Interviewer: How does a binder cover a patch of flexible methionines, leucines and a tyrosine while accommodating the polar groups around it? That is the problem posed by this SCP2 sterol-binding domain-containing protein from Actinomycetota.

The target sequence is: MGVKFLSEEWAASVQAALNANEAFRSQATSTTASVQQIVQGGPEGEQRYWFKLEGAEAHLGTGDAQGPVDATITQDYETAVGLMKNEVSGMAAYMSGKLRVSGDLMKLMQLQGVLAQMPVALKDLEVDY

Our first template, a 68-residue minibinder, is: SERAAQELYLEAVLVVPIGIGKPFSDAEEEEFLDFLRRRFREIGAPPERERELIRRVRAAFRRVKARQ

Here is the predicted structure of the unmutated complex.
Amino acid sequence: MGVKFLSEEWAASVQAALNANEAFRSQATSTTASVQQIVQGGPEGEQRYWFKLEGAEAHLGTGDAQGPVDATITQDYETAVGLMKNEVSGMAAYMSGKLRVSGDLMKLMQLQGVLAQMPVALKDLEVDY
Amino acid sequence: SERAAQELYLEAVLVVPIGIGKPFSDAEEEEFLDFLRRRFREIGAPPERERELIRRVRAAFRRVKARQ
């Protein structure tokens, strides 16, 4: 059985998988970031989680990020699940307005290398939706 | 405005790596580029700026497609 999507266990598992991946950590050494994620319309209503990059490590937790947030990513639950399961492309989600990004976009651009490594680092994570 | 055009460009190139979902086809890429061209025109981006930014988005997408 996998970890329940958006749970505290899920956040901890994602954090562990990212930090165990050498390619991800190599990309992480050059930047810091704080990103708020908002997932709407799921079985438990709106669920929130945060991602921080500091000291060449990923940190994740449920709820709201502490301290300043560089950017916020908002999406509905179906879209979040589809992206995690490789059923929806980011382009489709963005064009339909179901994935929205706001905040310091220049800062997020500095994270492109990190973001590109996340799918590889998470490919073997078992998640219950 | 220039700020709006830059923000649209950054959003476009950011959603590609965030989309760890299914690989996209050449047809989907062209549809997305047409979507962006319409958005650049709506915000009043100068034609030469639009062409430059579209070229950069296409280059970013080529890198992602090479990994599919």

Designer: Each mutant is compared with the template, meaning the best binder so far. All structures and outcomes here are computed predictions, untested by experiment.

Interviewer: Binder Leu10, in helix 1, rests on target Leu105, Met106 and Met109; loop Gly19 has no steady partner. Would you expect p.Leu10Ala/p.Gly19Ala to help engagement?

Designer: No, it should hinder it. No reliable pose emerges. Alanine may be too short at 10 or restrict the loop at 19.

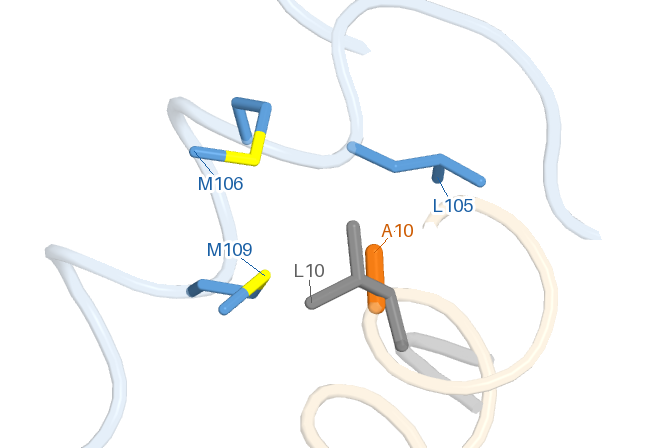
Binder p.Leu10Ala, with the old side chain gray, the new one orange, and target Leu105, Met106 and Met109 blue. These views use one predicted model apiece and draw its polar contacts as dashes; the text counts only contacts that most of the models share.

Interviewer: Binder loop Gly21 shares a backbone hydrogen bond with target Leu83; Phe61, in helix 3, meets target Met91. Rate p.Gly21Met/p.Phe61Ser: helps, hurts, or neutral?

Designer: Predicted to hurt badly, leaving the placement uncertain. Loop crowding or the missing ring could be responsible.

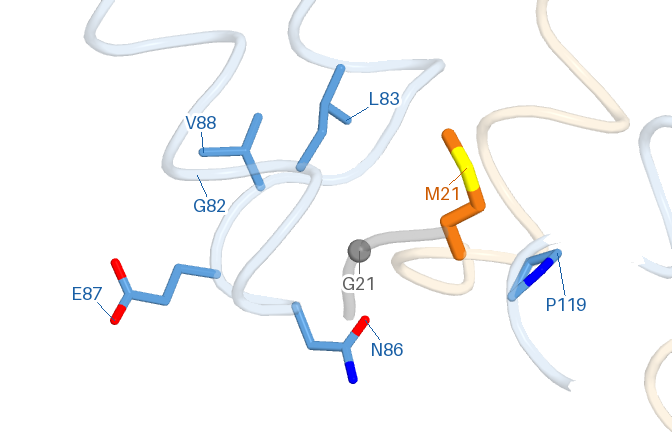
Binder p.Gly21Met near target Leu83, Asn86 and Pro119.

Interviewer: Binder Glu11 hydrogen-bonds to target Tyr94 and touches target Leu105; Glu28, in helix 2, grazes target Met91. Does p.Glu11Lys/p.Glu28Asn improve binding, or is it a liability?

Designer: A major predicted liability, with no dependable pose. Reversing the charge at 11 probably disrupts that hydrogen bond, though neither mutation is isolated.

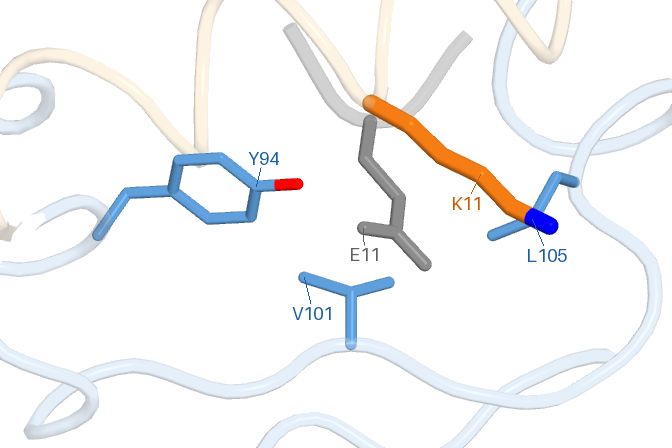
Binder p.Glu11Lys near target Tyr94, Val101 and Leu105.

Interviewer: Binder Glu7 lies against target Leu105; Arg67, in helix 3, brushes target Ala116. Should p.Glu7Arg/p.Arg67Leu help?

Designer: Yes, it should help greatly, and both enter the template. Arg7 keeps its partner, while Leu67 skims target Gln27, Gly113, Ala116 and Gln117. Binder Tyr9, Val15 and Ile18 gain contacts, although Val15 leaves target Leu99. The whole binder may sit better, but I can't apportion credit.

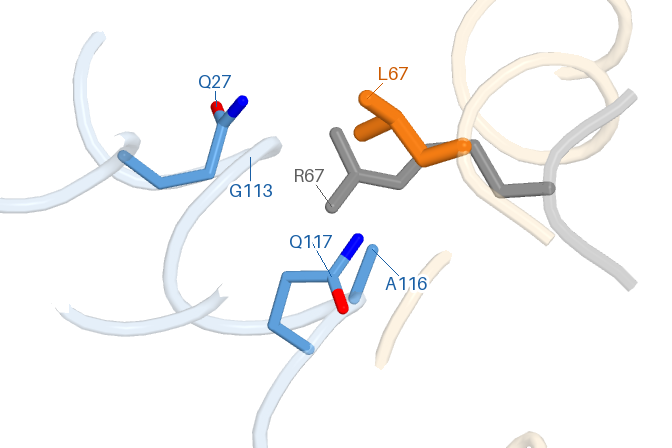
Binder p.Arg67Leu near target Gln27, Gly113, Ala116 and Gln117.

Interviewer: Binder Leu8 grazes target Tyr94, and loop Phe24 contacts target Met91. How do you rate p.Leu8Phe/p.Phe24Tyr?

Designer: It's expected to hurt. Phe8 remains peripheral, and Tyr24 keeps target Met91 while adding Ser89. Those contacts don't explain the decline.

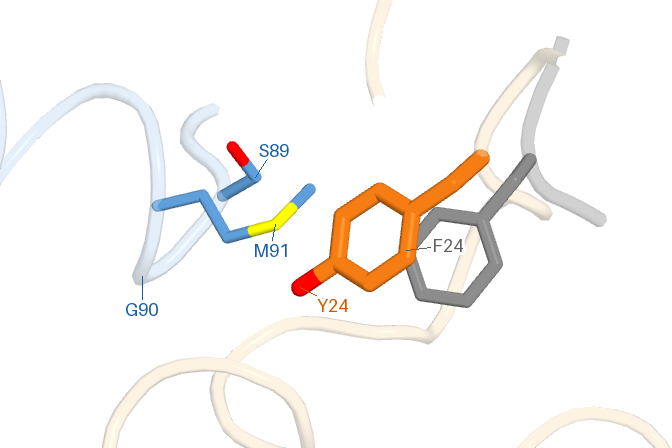
Binder p.Phe24Tyr near target Ser89, Gly90 and Met91.

Interviewer: Binder Gly19 now skirts target Leu83 and its surroundings; Phe35, in helix 2, presses on target Tyr94 and Met95. Is p.Gly19Arg/p.Phe35Leu an improvement or a liability?

Designer: A severe predicted liability, without a clear pose. Arginine may crowd the loop, or leucine may inadequately replace the ring.

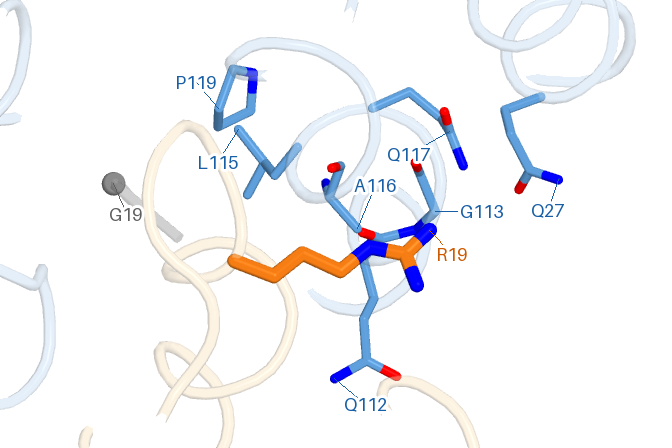
Binder p.Gly19Arg near target Leu115, Ala116 and Pro119.

Interviewer: Binder Ala60, in helix 3, just reaches target Gln112. Would you expect p.Ala60Ser to help?

Designer: No, predicted engagement seems unaffected, so the template stays. Ser60 hydrogen-bonds to that glutamine, perhaps merely replacing bonds to water.

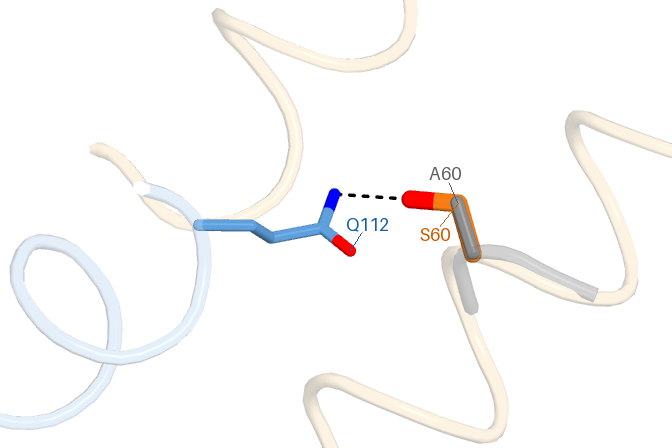
Binder p.Ala60Ser beside target Gln112.

Interviewer: Binder Gly21 now brushes target Asn86 and Pro119, while Phe35 covers target Tyr94 and Met95. Rate p.Gly21Gln/p.Phe35Leu.

Designer: It should hurt badly. No convincing complex emerges. Again a loop glycine and a ring disappear together, so either might matter.

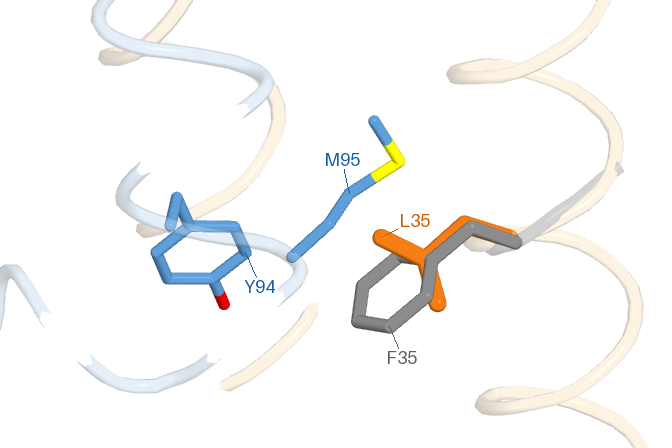
Binder p.Phe35Leu beside target Tyr94 and Met95.

Interviewer: Binder Leu14, in helix 1, nestles among target Val101, Leu108 and Leu115; Leu67 skims the patch around target Ala116. Does p.Leu14Phe/p.Leu67Asp improve binding?

Designer: It's a predicted liability. Phe14 adds target Ile73, but Asp67 has no steady partner, and binder Tyr9, Val15 and Pro17 lose contacts. Either bulk or charge may unsettle the fit.

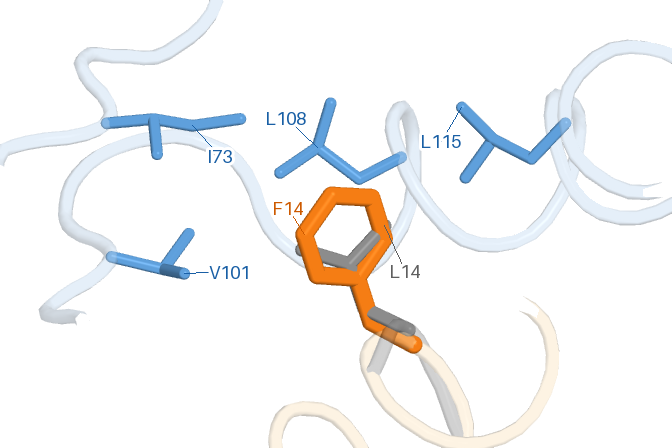
Binder p.Leu14Phe among target Ile73, Val101, Leu108 and Leu115.

Interviewer: Binder Phe32, in helix 2, spans target Met91, Tyr94 and Met95. Would p.Phe32Lys help engagement?

Designer: No, it should hinder it severely. The pose becomes unreliable, plausibly because burying a charge against these side chains is costly.

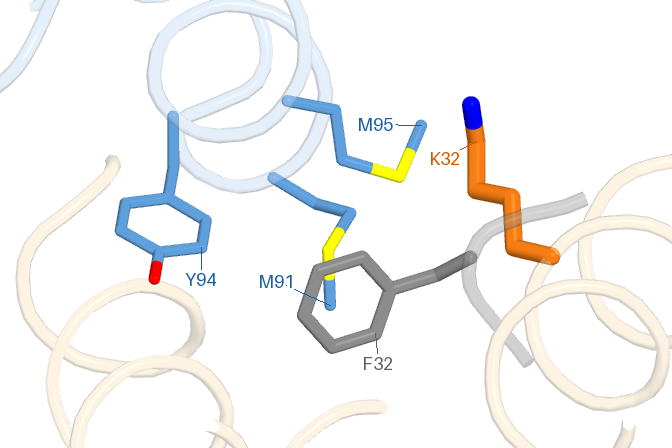
Binder p.Phe32Lys near target Met91, Tyr94 and Met95.

Interviewer: Binder Leu8 brushes target Tyr94, and Phe35 leans on target Tyr94 and Met95. Rate p.Leu8Asp/p.Phe35Tyr: helps, hurts, or neutral?

Designer: Hurts greatly, in the prediction. Asp8 loses contact, Tyr35 keeps only target Met95, and the binder shifts, pulling its Leu10 off target Leu105 and Met106. Either new polar group could drive that.

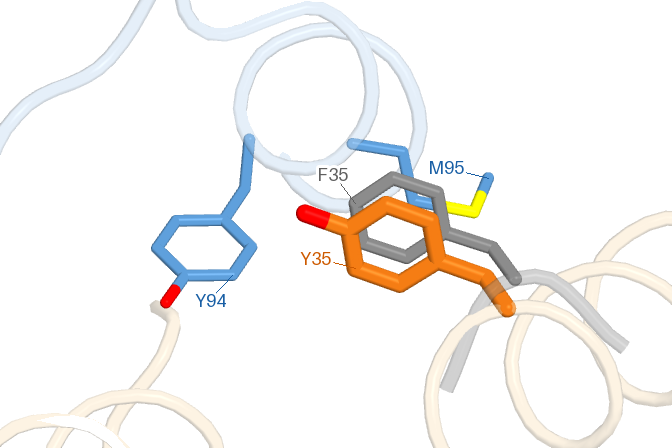
Binder p.Phe35Tyr beside target Tyr94 and Met95.

Interviewer: Binder Tyr9, in helix 1, meets target Met109, and Phe35 has those same partners. Is p.Tyr9Leu/p.Phe35Val an improvement or a liability?

Designer: A large predicted liability, with no trustworthy placement. Every Phe35 replacement so far fares badly, suggesting its plain ring matters, though each has a companion mutation.

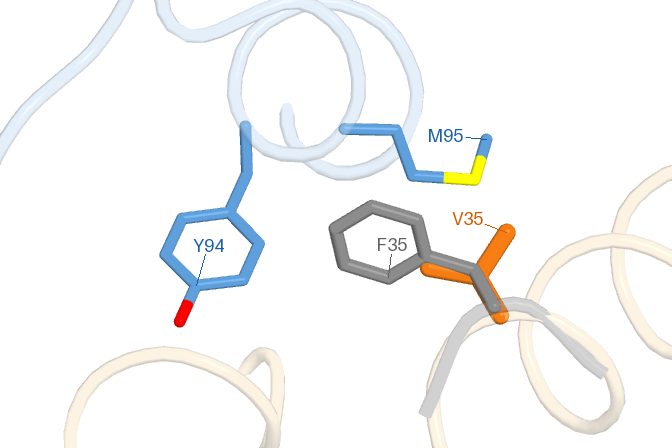
Binder p.Phe35Val beside target Tyr94 and Met95.

Interviewer: Back to binder Phe32, against target Met91, Tyr94 and Met95. Would you expect p.Phe32Ala to help?

Designer: No, it should hinder engagement greatly. Ala32 keeps both methionines but misses the tyrosine, and binder Val15 loses target Gly90 and Met91. Being nonpolar is apparently insufficient without the ring's reach.

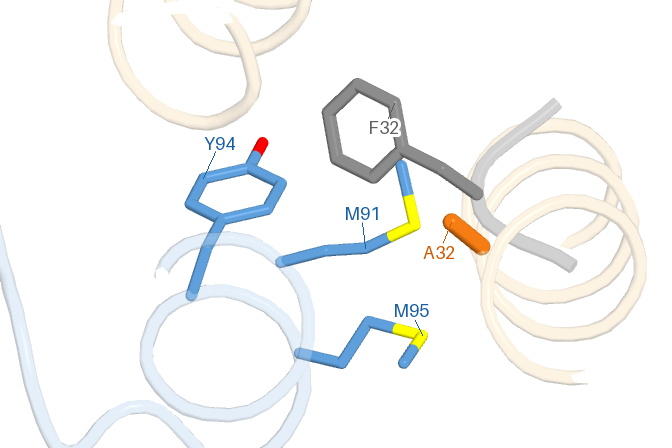
Binder p.Phe32Ala near target Met91, Tyr94 and Met95.

Interviewer: Binder loop Ile20 grazes target Pro119, while Phe32 covers that same trio. Your rating for p.Ile20Trp/p.Phe32Leu?

Designer: Predicted to hurt badly. Trp20 reaches target Met84, Met118, Pro119 and Leu122, and Leu32 retains the trio, but binder Leu14 and Val15 lose some existing partners. Tryptophan may displace helix 1, or leucine may fit less closely than a ring.

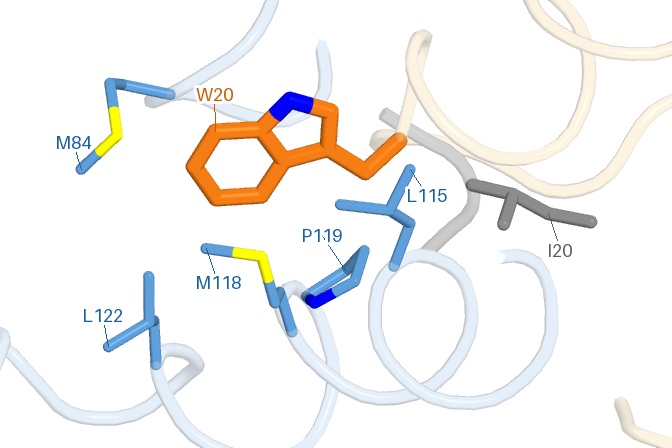
Binder p.Ile20Trp among target Met84, Met118, Pro119 and Leu122.

Interviewer: Binder loop Ile18 touches target Leu83 and Gly90, with a backbone hydrogen bond to the latter; Ala60 brushes target Gln112. Does p.Ile18Val/p.Ala60Gly improve binding?

Designer: It's a major predicted liability, although both positions keep their contacts. Binder Glu11 loses target Leu105, and Val15 loses target Met91. Valine might fill less space, or glycine might loosen helix 3.

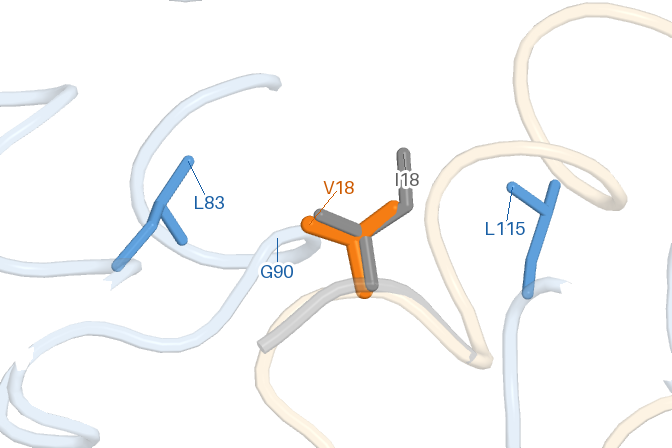
Binder p.Ile18Val near target Leu83, Gly90 and Leu115.

Interviewer: Binder Leu10 still rests on target Leu105, Met106 and Met109. Should p.Leu10Glu help?

Designer: No, modelled engagement is about the same, and Leu10 stays. Glu10 keeps target Leu105 and Met106, probably through its carbon stem, while binder Val13 picks up target Met109.

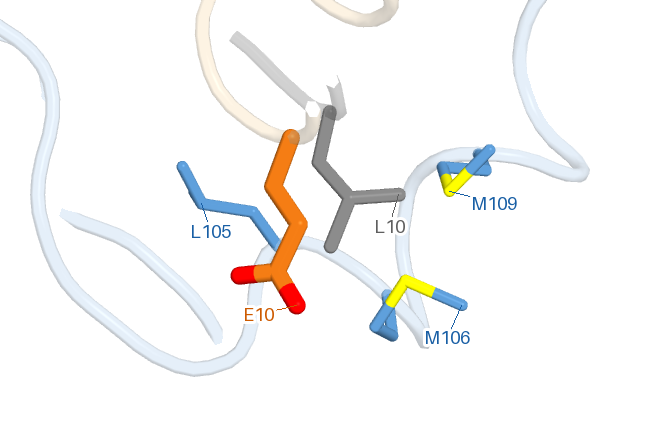
Binder p.Leu10Glu near target Leu105, Met106 and Met109.

Interviewer: Binder Phe24 reaches from the loop to target Met91. Rate p.Phe24Ile.

Designer: It's predicted to help, and joins the template. Ile24 touches the same methionine, so contacts don't explain the gain; a compact branched side chain may suit the loop.

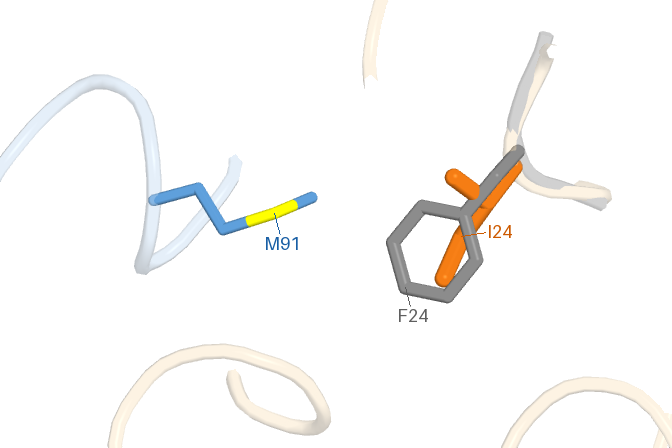
Binder p.Phe24Ile beside target Met91.

Interviewer: Binder Leu14 now contacts target Val101 and Leu108; Ile20 skims target Ser89, Met91 and Pro119. Does p.Leu14Ile/p.Ile20Ala improve binding, or is it a liability?

Designer: It improves predicted binding, and both are kept. Ile14 adds target Leu105 and Met109, Ala20 brushes target Ala116 and Pro119, and binder Val64 replaces Val13 against target Gln112. Broader packing at 14 or a less crowded loop could contribute.

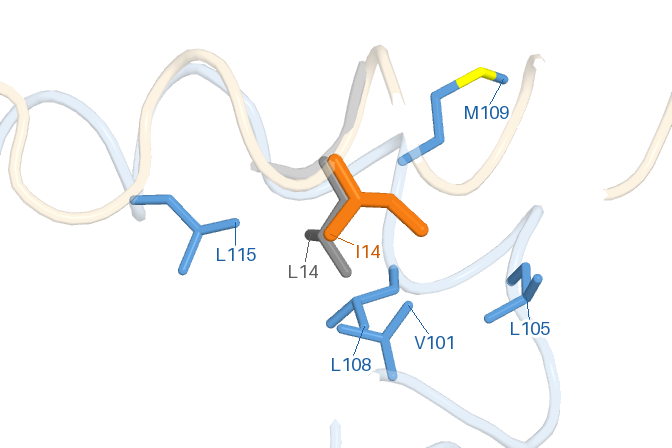
Binder p.Leu14Ile among target Val101, Leu105, Leu108 and Met109.

Interviewer: Which design comes out best overall?

Designer: The one carrying p.Glu7Arg/p.Leu14Ile/p.Ile20Ala/p.Phe24Ile/p.Arg67Leu, predicted to be far better than the start, with a confidently modelled interface.

Its sequence is: SERAAQRLYLEAVIVVPIGAGKPISDAEEEEFLDFLRRRFREIGAPPERERELIRRVRAAFRRVKALQ

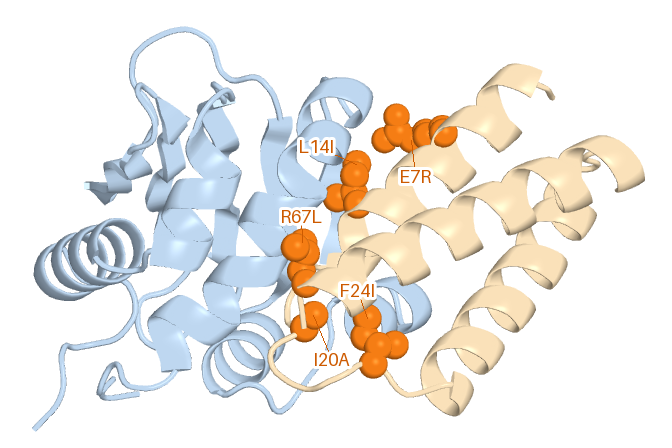
The final complex, with the target pale blue, the binder pale orange, and side chains differing from the start as orange spheres.

Interviewer: So what does this target want from a binder?

Designer: The predictions favor phenylalanines at binder 32 and 35 over target Tyr94 and Met95, with the cleanest evidence at 32. They favor branched aliphatic residues nearby: Ile14 against target Val101, Leu105, Leu108 and Met109, Ile18 against target Leu83, and Ile24 joining binder Phe61 on target Met91.

Hydrogen bonds complete the modelled interface, linking binder Glu11 to target Tyr94, the Ile18 backbone to target Gly90, Arg63 to target Gln112, and Leu67 to target Gln117. Binder Arg7 and Leu67 are favored as a pair, as are Ile14 and the small Ala20, while position 10 tolerates glutamate and 60 tolerates serine.

The predictions argue against shrinking or charging binder 32. Less certainly, because the mutations come paired, they discourage replacing Phe35, reversing the charge at 11, or adding bulk at loop positions 19 to 21.